# Designing a nanobody against ribosomal protein uL6

The target is large ribosomal subunit protein uL6: MSRIGKKPIAIPEGVDVKLDGTVLTVKGPKGTLTRTLHEEVIVKVEGNEINVERPSDHKLHRALHGTTRSIIANMVEGVTNGFSKTLELVGVGYRATKSGSNLTLNVGYSHPVEITPEQGIEFEVPAQTQIIVKGIDKERVGQIASEIRAVRRPEPYKGKGIRYQGERVRRKEGKTGKK

The starting nanobody is: QVQLVESGGGLVQAGDSLRLSCAASGRTFSRYQMGWFRQALGKEREFVAVINLSTGKTYYTDSVKGRFTISRDNAKNTVYLQMNSLKPEDTAVYYCARRNGRLQIASGNDHLYDYWGQGTQVTVSS

Predicted starting complex, target first:
């Protein structure tokens, strides 16, 4: 019997996992996620653990194994604790406000940008220069955060715009000072 | 490939009504946002209205609120703009646009839209 190359994924208390063929359903305190897994990767739900195995050490199977394990781990984490992505607004007068569940951005355009969250996504605005995108699906949280950033990408001279927290903004070299 | 085809433009008198249509070809119609923009001669293109095709939620620029209504027929892959109480300042080329993405936006920023139609002329005479 070959040993599993990576540690099993623990199923926390309060999380239910069902595998029906290649369709994995993970239910937890924060909600339920369902995903169809690649058929060439072997997934076993055993007791309070999920084991991901590959049929060979071939390069394709190693890549599928890693990807599948990450997907399942993110599903468990998402329904247990959730995911979030933090954005920052940089620029004089740039601000975010929240009314109910909706988000309004003032980021230098002649009109505000009004954003309604889709199901499974929640916005928090702890400061007018900070937006937190929350949800149980890591990929959806990331996609929504990237689309909010794309509303006003950081510009290369002063870095004004919407960026990820901690993002290093590439700056265009320009002439210094007075001519 | 997505193509957007506007129709229903024309010459009308102030106070008249006109209904624009935007037929979309290609992939599944739902899960996208579609909107109407307009560009008067010598002016920048401006936002008019947007609709989320899955929820039906709509947003309008202030100058058309109460006069214009955006709507959808998902079975026909078509979005409409009903324009009532038309004014000469509504004269413009009207463009249909589609945004691919989950973010449900109401915005005058045309850079947020991925596909554009050819436009249909609306002229409102006094």
């Amino acid at each position: 019997m070959s040993r599993i190359g990576k540690k099993p994924i623990a199923i926390p208390e309060g999380v239910d996992v069902k595998l029906d063929g290649t369709v994995l359903t993970v239910k937890g305190p924060k909600g339920t996620l369902t995903r169809t897994l690649h058929e060439e990767v072997i997934v076993k739900v055993e007791g309070n653990e999920i084991n991901v195995e590959r049929p060979s050490d071939h390069k394709l199977h190693r890549a599928l194994h890693g990807t599948t394990r990450s997907i399942i781990a993110n599903m468990v984490e998402g329904v247990t604790n959730g995911f979030s992505k933090t954005l920052e607004l940089v620029g004089v007068g740039y601000r975010a406000t929240k009314s109910g569940s909706n988000l309004t951005l003032n980021v230098g355009y002649s009109h505000p940008v009004e954003i309604t969250p889709e199901q499974g996504i929640e916005f928090e605005v702890p400061a007018q220069t900070q937006i937190i995108v929350k949800g149980i699906d890591k990929e959806r949280v990331g996609q929504i955060a990237s689309e909010i950033r794309a509303v006003r990408r950081p510009e290369p001279y002063k870095g004004k715009g919407i960026r990820y927290q901690g993002e290093r903004v590439r700056r265009k070299e320009g002439k210094t000072g007075k001519k | 490939q997505v193509q957007l085809v506007e129709s229903g433009g024309g010459l009308v008198q102030a106070g008249d009504s006109l209904r624009l249509s935007c037929a979309a070809s290609g992939r599944t119609f739902s899960r996208y946002q579609m909107g109407w923009f307009r560009q008067a001669l010598g002016k920048e293109r401006e936002f008019v209205a947007v609709i989320n095709l899955s929820t039906g939620k709509t947003y309008y620029t202030d100058s058309v609120k109460g006069r214009f209504t955006i709507s959808r027929d998902n079975a026909k892959n078509t979005v409409y703009l009903q324009m009532n109480s038309l004014k000469p300042e509504d004269t413009a080329v009207y463009y249909c646009a589609r945004r691919n993405g989950r973010l449900q936006i109401a915005s005058g920023n045309d850079h947020l839209y991925d596909y554009w139609g050819q436009g249909t002329q609306v002229t409102v005479s006094s």

Every structure and outcome here is predicted by a model, and none has been measured in an experiment.

## CDR3 beside the target's Y109 loop

The first step combines G108S and N109A in the binder's CDR3 (numbered sequentially along the chain), and the predicted interaction gains strength. G108 only grazes target H111, while serine also brushes target Y109 and S110. A109 rests against Y109, as the asparagine did. Elsewhere, binder Y59 meets target E114, and the binder's own H111 hydrogen-bonds to the backbone of target V151. Neither substitution can take sole credit, and both enter the working design.

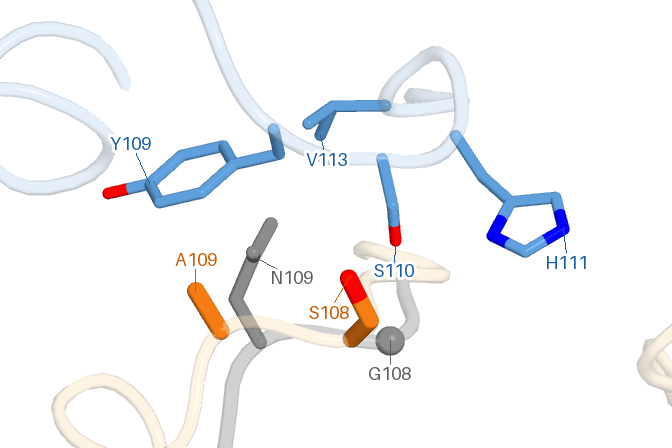
G108S and N109A beside target Y109, S110, H111 and V113, with old side chains gray, new ones orange and target residues blue. Each close-up shows one of several predicted models, with close polar atoms joined by dashes; the text goes by what most predictions agree on, which may be fewer bonds.

## CDR3 along the helix and strand

Next come G101A, R102S and I105L, which together weaken predicted binding sharply. In the working design, G101 skims target E147, R102 forms a salt bridge with target E118, and I105 lies against target I115. The model cannot place the variant reliably. Serine cannot keep that salt bridge, though any of the three substitutions could be responsible.

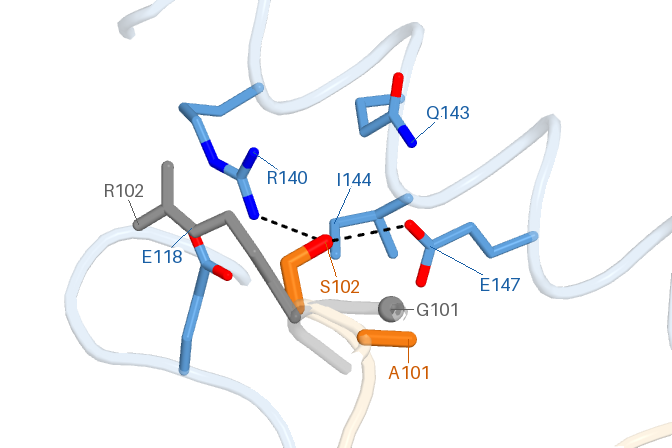
R102S and G101A near target E118, R140, Q143, I144 and E147.

S108A renders the binder less potent in the prediction. Alanine settles against target H111, where serine only brushed the loop. Since the hydroxyl is all that has been removed, this polar stretch of the target seems to value it above a little extra packing.

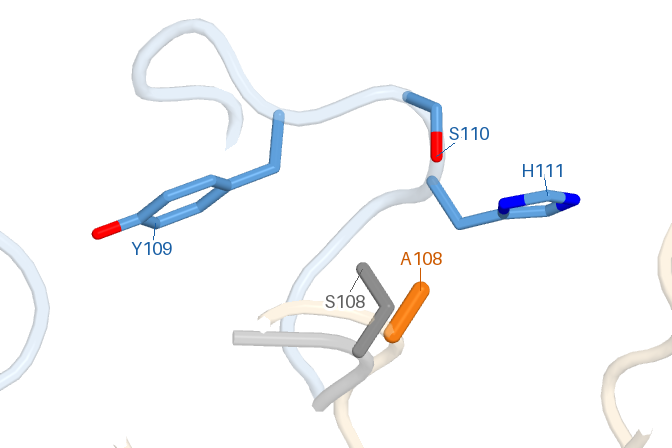
S108A beside target Y109, S110 and H111.

Here's my read of the prediction for R99H with S108G: probably a large loss in affinity. No dependable binding geometry emerges. Binder R99 forms a salt bridge with target E147, which a shorter, mostly neutral histidine would struggle to replace. Glycine also gives up the serine side chain at 108, so the causes are entangled.

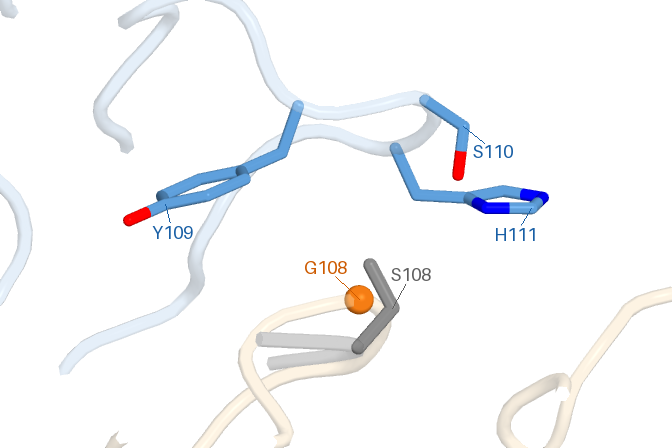
S108G near target Y109, S110 and H111, with the variant laid onto the earlier design's pose.

With S107A and S108I, the modelled interaction loses a great deal of strength. Binder S107 normally sits against target V113, with S108 at the edge of the neighboring loop. Both hydroxyls disappear and a bulky branched group arrives, which may suit this spot poorly, but the variant's placement is too uncertain to tell.

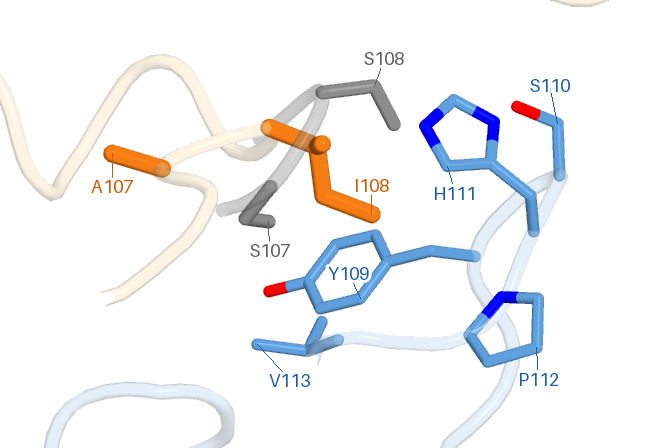
S107A and S108I beside target Y109, S110, H111, P112 and V113.

L103W and A106I weaken computed binding greatly. L103 nestles among target I115, I144, E147 and I148, while A106 makes a backbone hydrogen bond with target E114. In the variant the binder shifts: W103 lies against R140, Q143 and I144 and bonds to the backbone of E118, and I106 moves to I115 and E147. Binder R102 loses its salt bridge and its backbone bond to E147. Tryptophan may simply be too large for the leucine's niche.

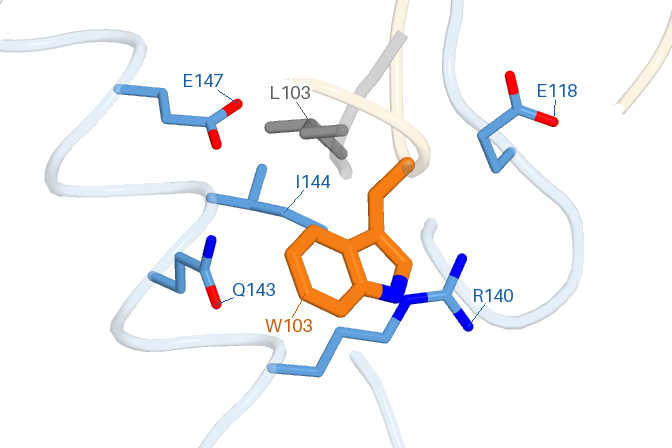
L103W near target E118, R140, Q143, I144 and E147, with the old binder laid onto the new pose.

R102Q, L103N and S107M leave the binder far less potent, according to the model, which finds no convincing way to dock it. Glutamine removes the charge that pairs with target E118, asparagine brings a polar group to a cluster of target isoleucines, and methionine adds bulk beside V113. Each is a plausible liability.

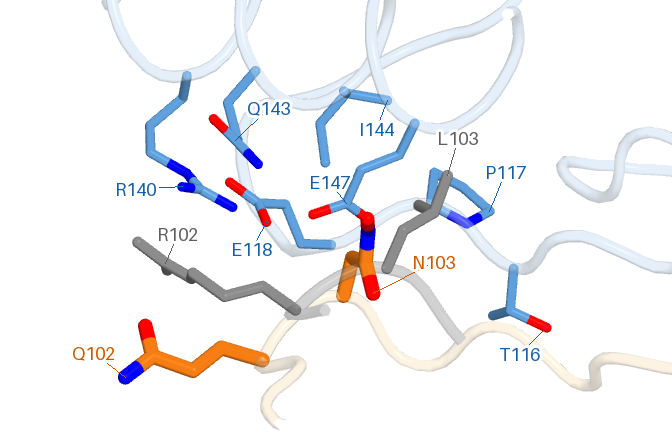
R102Q and L103N near target T116, P117, E118, R140, Q143, I144 and E147.

For R102L with S108T, the prediction points to a loss in affinity. Leucine keeps the backbone bond to target E147 and lies against E118, Q143 and I144, while threonine leans on target H111. The arginine's possible repulsion from target R140 is gone, but so is its salt bridge. The binder can evidently dock without that bridge, although this pair is unfavorable.

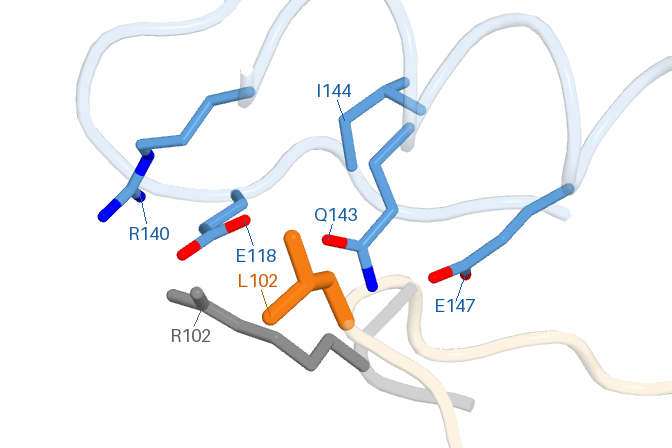
R102L among target E118, R140, Q143, I144 and E147.

## The flanks of the interface

With Y59T in CDR2 and H111I in CDR3, the predicted interaction keeps about the same strength. T59 gives up tyrosine's contact with target E114 and just reaches T116. I111 still touches target Y109, but loses histidine's hydrogen bonds to the backbone of A150 and V151. The contacts don't explain why these losses cost so little. The working design stays as it is.

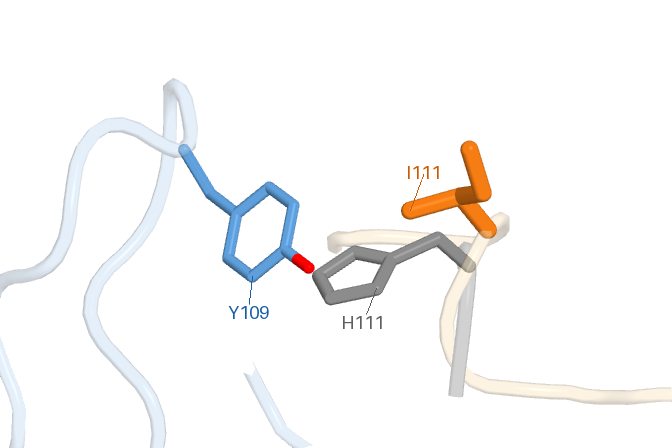
Binder H111I beside target Y109, with the old binder laid onto the new pose.

## The center of CDR3

L103V, A106F and Y113F together strengthen predicted binding by a wide margin. Valine keeps the contacts with target I144 and E147, including the backbone bond, but no longer reaches I115 or I148. F106 retains the backbone bond to target E114 and adds side-chain contact with it. Binder Y59 trades its packing against E114 for a hydrogen bond to the backbone of target P112. Position 113 has no stable target contact before or after. All three substitutions join the working design.

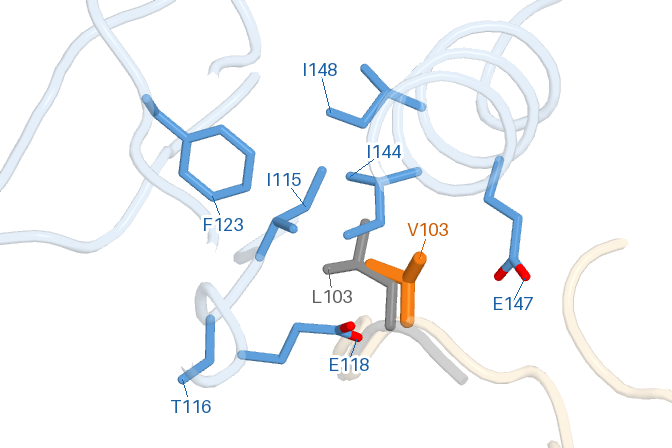
L103V among target I115, T116, E118, F123, I144, E147 and I148.

The reversal V103L makes the binder neither more nor less potent in the model. Leucine regains target I115, while binder R102 loses its contact with Q143 and its backbone bond to E147. Valine stays, but the previous gain probably owes more to F106, F113 or both.

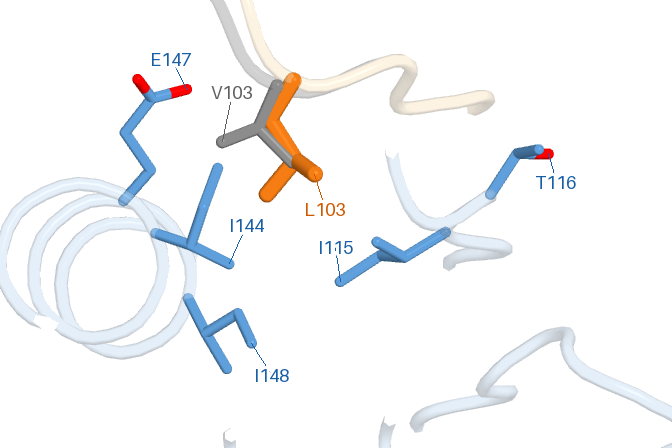
V103L among target I115, T116, I144, E147 and I148.

My read on V103I, F106L and S108G is a predicted drop in affinity. Isoleucine adds contact with target I115, but L106 keeps only the backbone bond to E114. Glycine removes the hydrogen bond that S108 now makes with target S110. Binder Y59 also loses hydrogen bonds to target P112 and E114, and binder Y60 its backbone bond to target H111. These losses suggest that the trouble lies along the strand and loop.

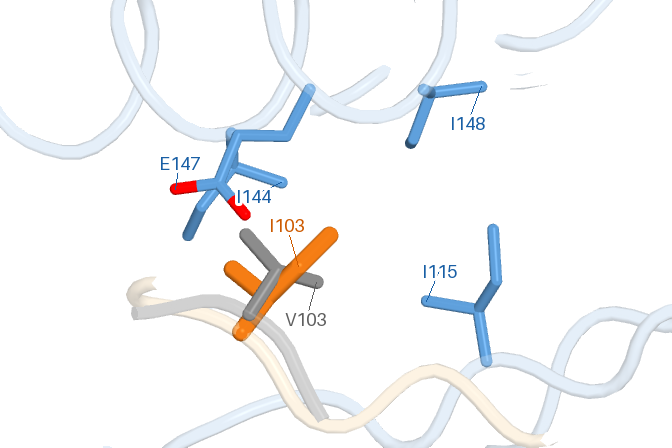
V103I among target I115, I144, E147 and I148.

## Around the target's E147

The G101S variant gains predicted strength. Where glycine hardly met target E147, serine hydrogen-bonds to it, and binder I105 picks up contact with target V151. Binder Y59 loses its bond to E114, and R102 loses its Q143 contact and backbone bond to E147. A small donor next to the carboxylate appears to outweigh those losses, and S101 is carried forward.

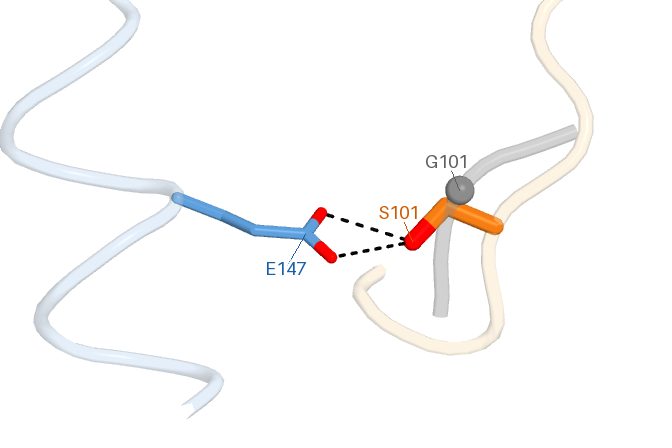
G101S beside target E147.

R99T weakens modelled binding drastically, leaving no trustworthy placement on the target. Threonine has neither the reach nor the charge for arginine's salt bridge with target E147. This time the substitution is alone, so R99 itself matters, most likely through that bridge.

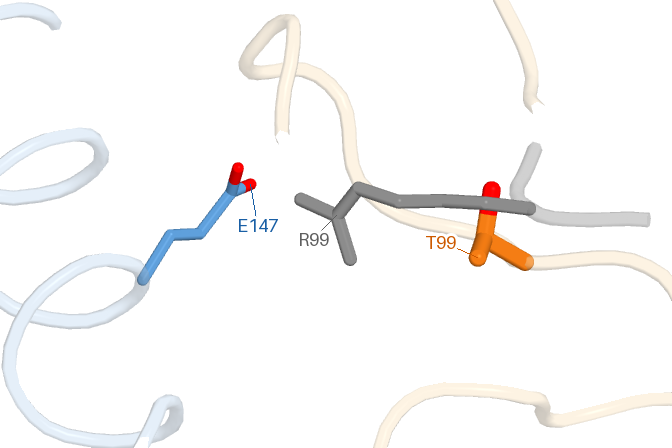
R99T near target E147.

S101N leaves the binder's expected potency about the same. Asparagine also hydrogen-bonds to target E147, though binder I105 loses touch with V151. Either small donor seems to serve, and the working design keeps serine.

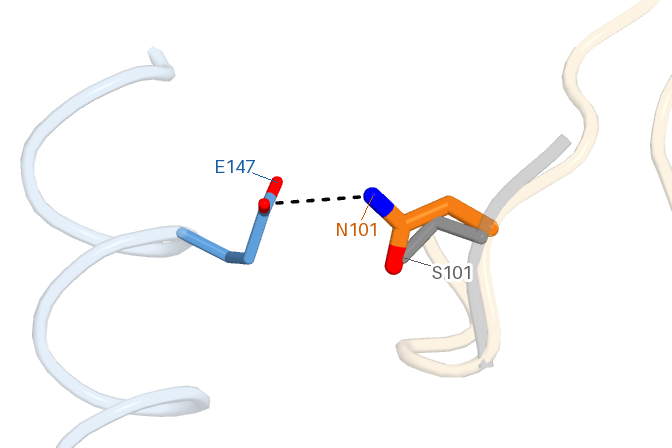
S101N beside target E147.

## Against the target's E114

For F106Y, the model indicates a large loss in affinity. In the current working design, F106 holds target E114 only through the backbone. Tyrosine keeps that bond and adds side-chain contact, but binder F47, K57 and Y59 lose their packing against target H111, E114 and P112, respectively. The extra hydroxyl may disturb how the framework and CDR2 sit against this edge.

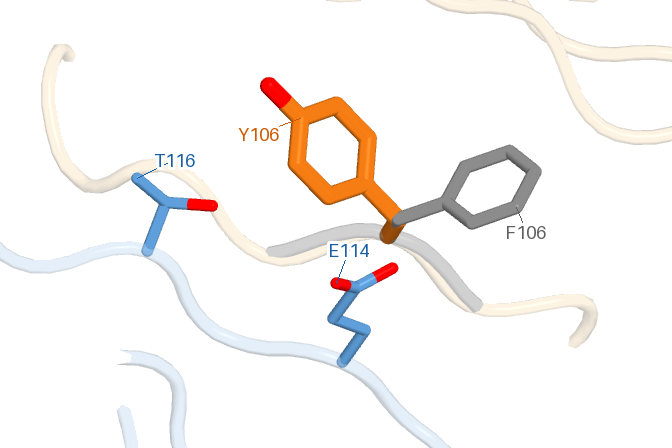
F106Y beside target E114 and T116.

## What uL6 wants from a binder

The best design carries G101S, L103V, A106F, G108S, N109A and Y113F. It is predicted to bind far better than the start, with a confidently modelled interface: QVQLVESGGGLVQAGDSLRLSCAASGRTFSRYQMGWFRQALGKEREFVAVINLSTGKTYYTDSVKGRFTISRDNAKNTVYLQMNSLKPEDTAVYYCARRNSRVQIFSSADHLFDYWGQGTQVTVSS

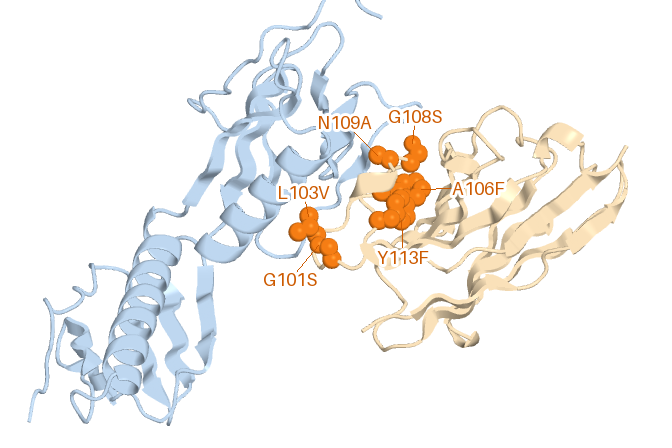
The whole final complex, with the target pale blue, the binder pale orange and side chains that differ from the start as orange spheres.

On the helix, the predictions favor surrounding target E147 with arginine at binder position 99 and a small hydrogen-bond donor, serine or asparagine, at 101. Arginine at 102 pairs with target E118 and looks worth keeping, though it was never changed alone. Position 103 suits valine or leucine against target I144, with I105 covering I115 and V151.

Along the target's strand and loop, binder Q104 and F106 make backbone bonds to T116 and E114. The predictions favor phenylalanine at 106 and serine at 108, beside target S110. Binder F47, K57, Y59 and Y60 support this edge, with K57 forming a salt bridge to E114.

The clearest things to avoid are threonine at 99, tyrosine at 106 and alanine at 108. Very large or polar residues at 103 and bulk at 107 or 108 are also suspect, though they appeared only in combinations.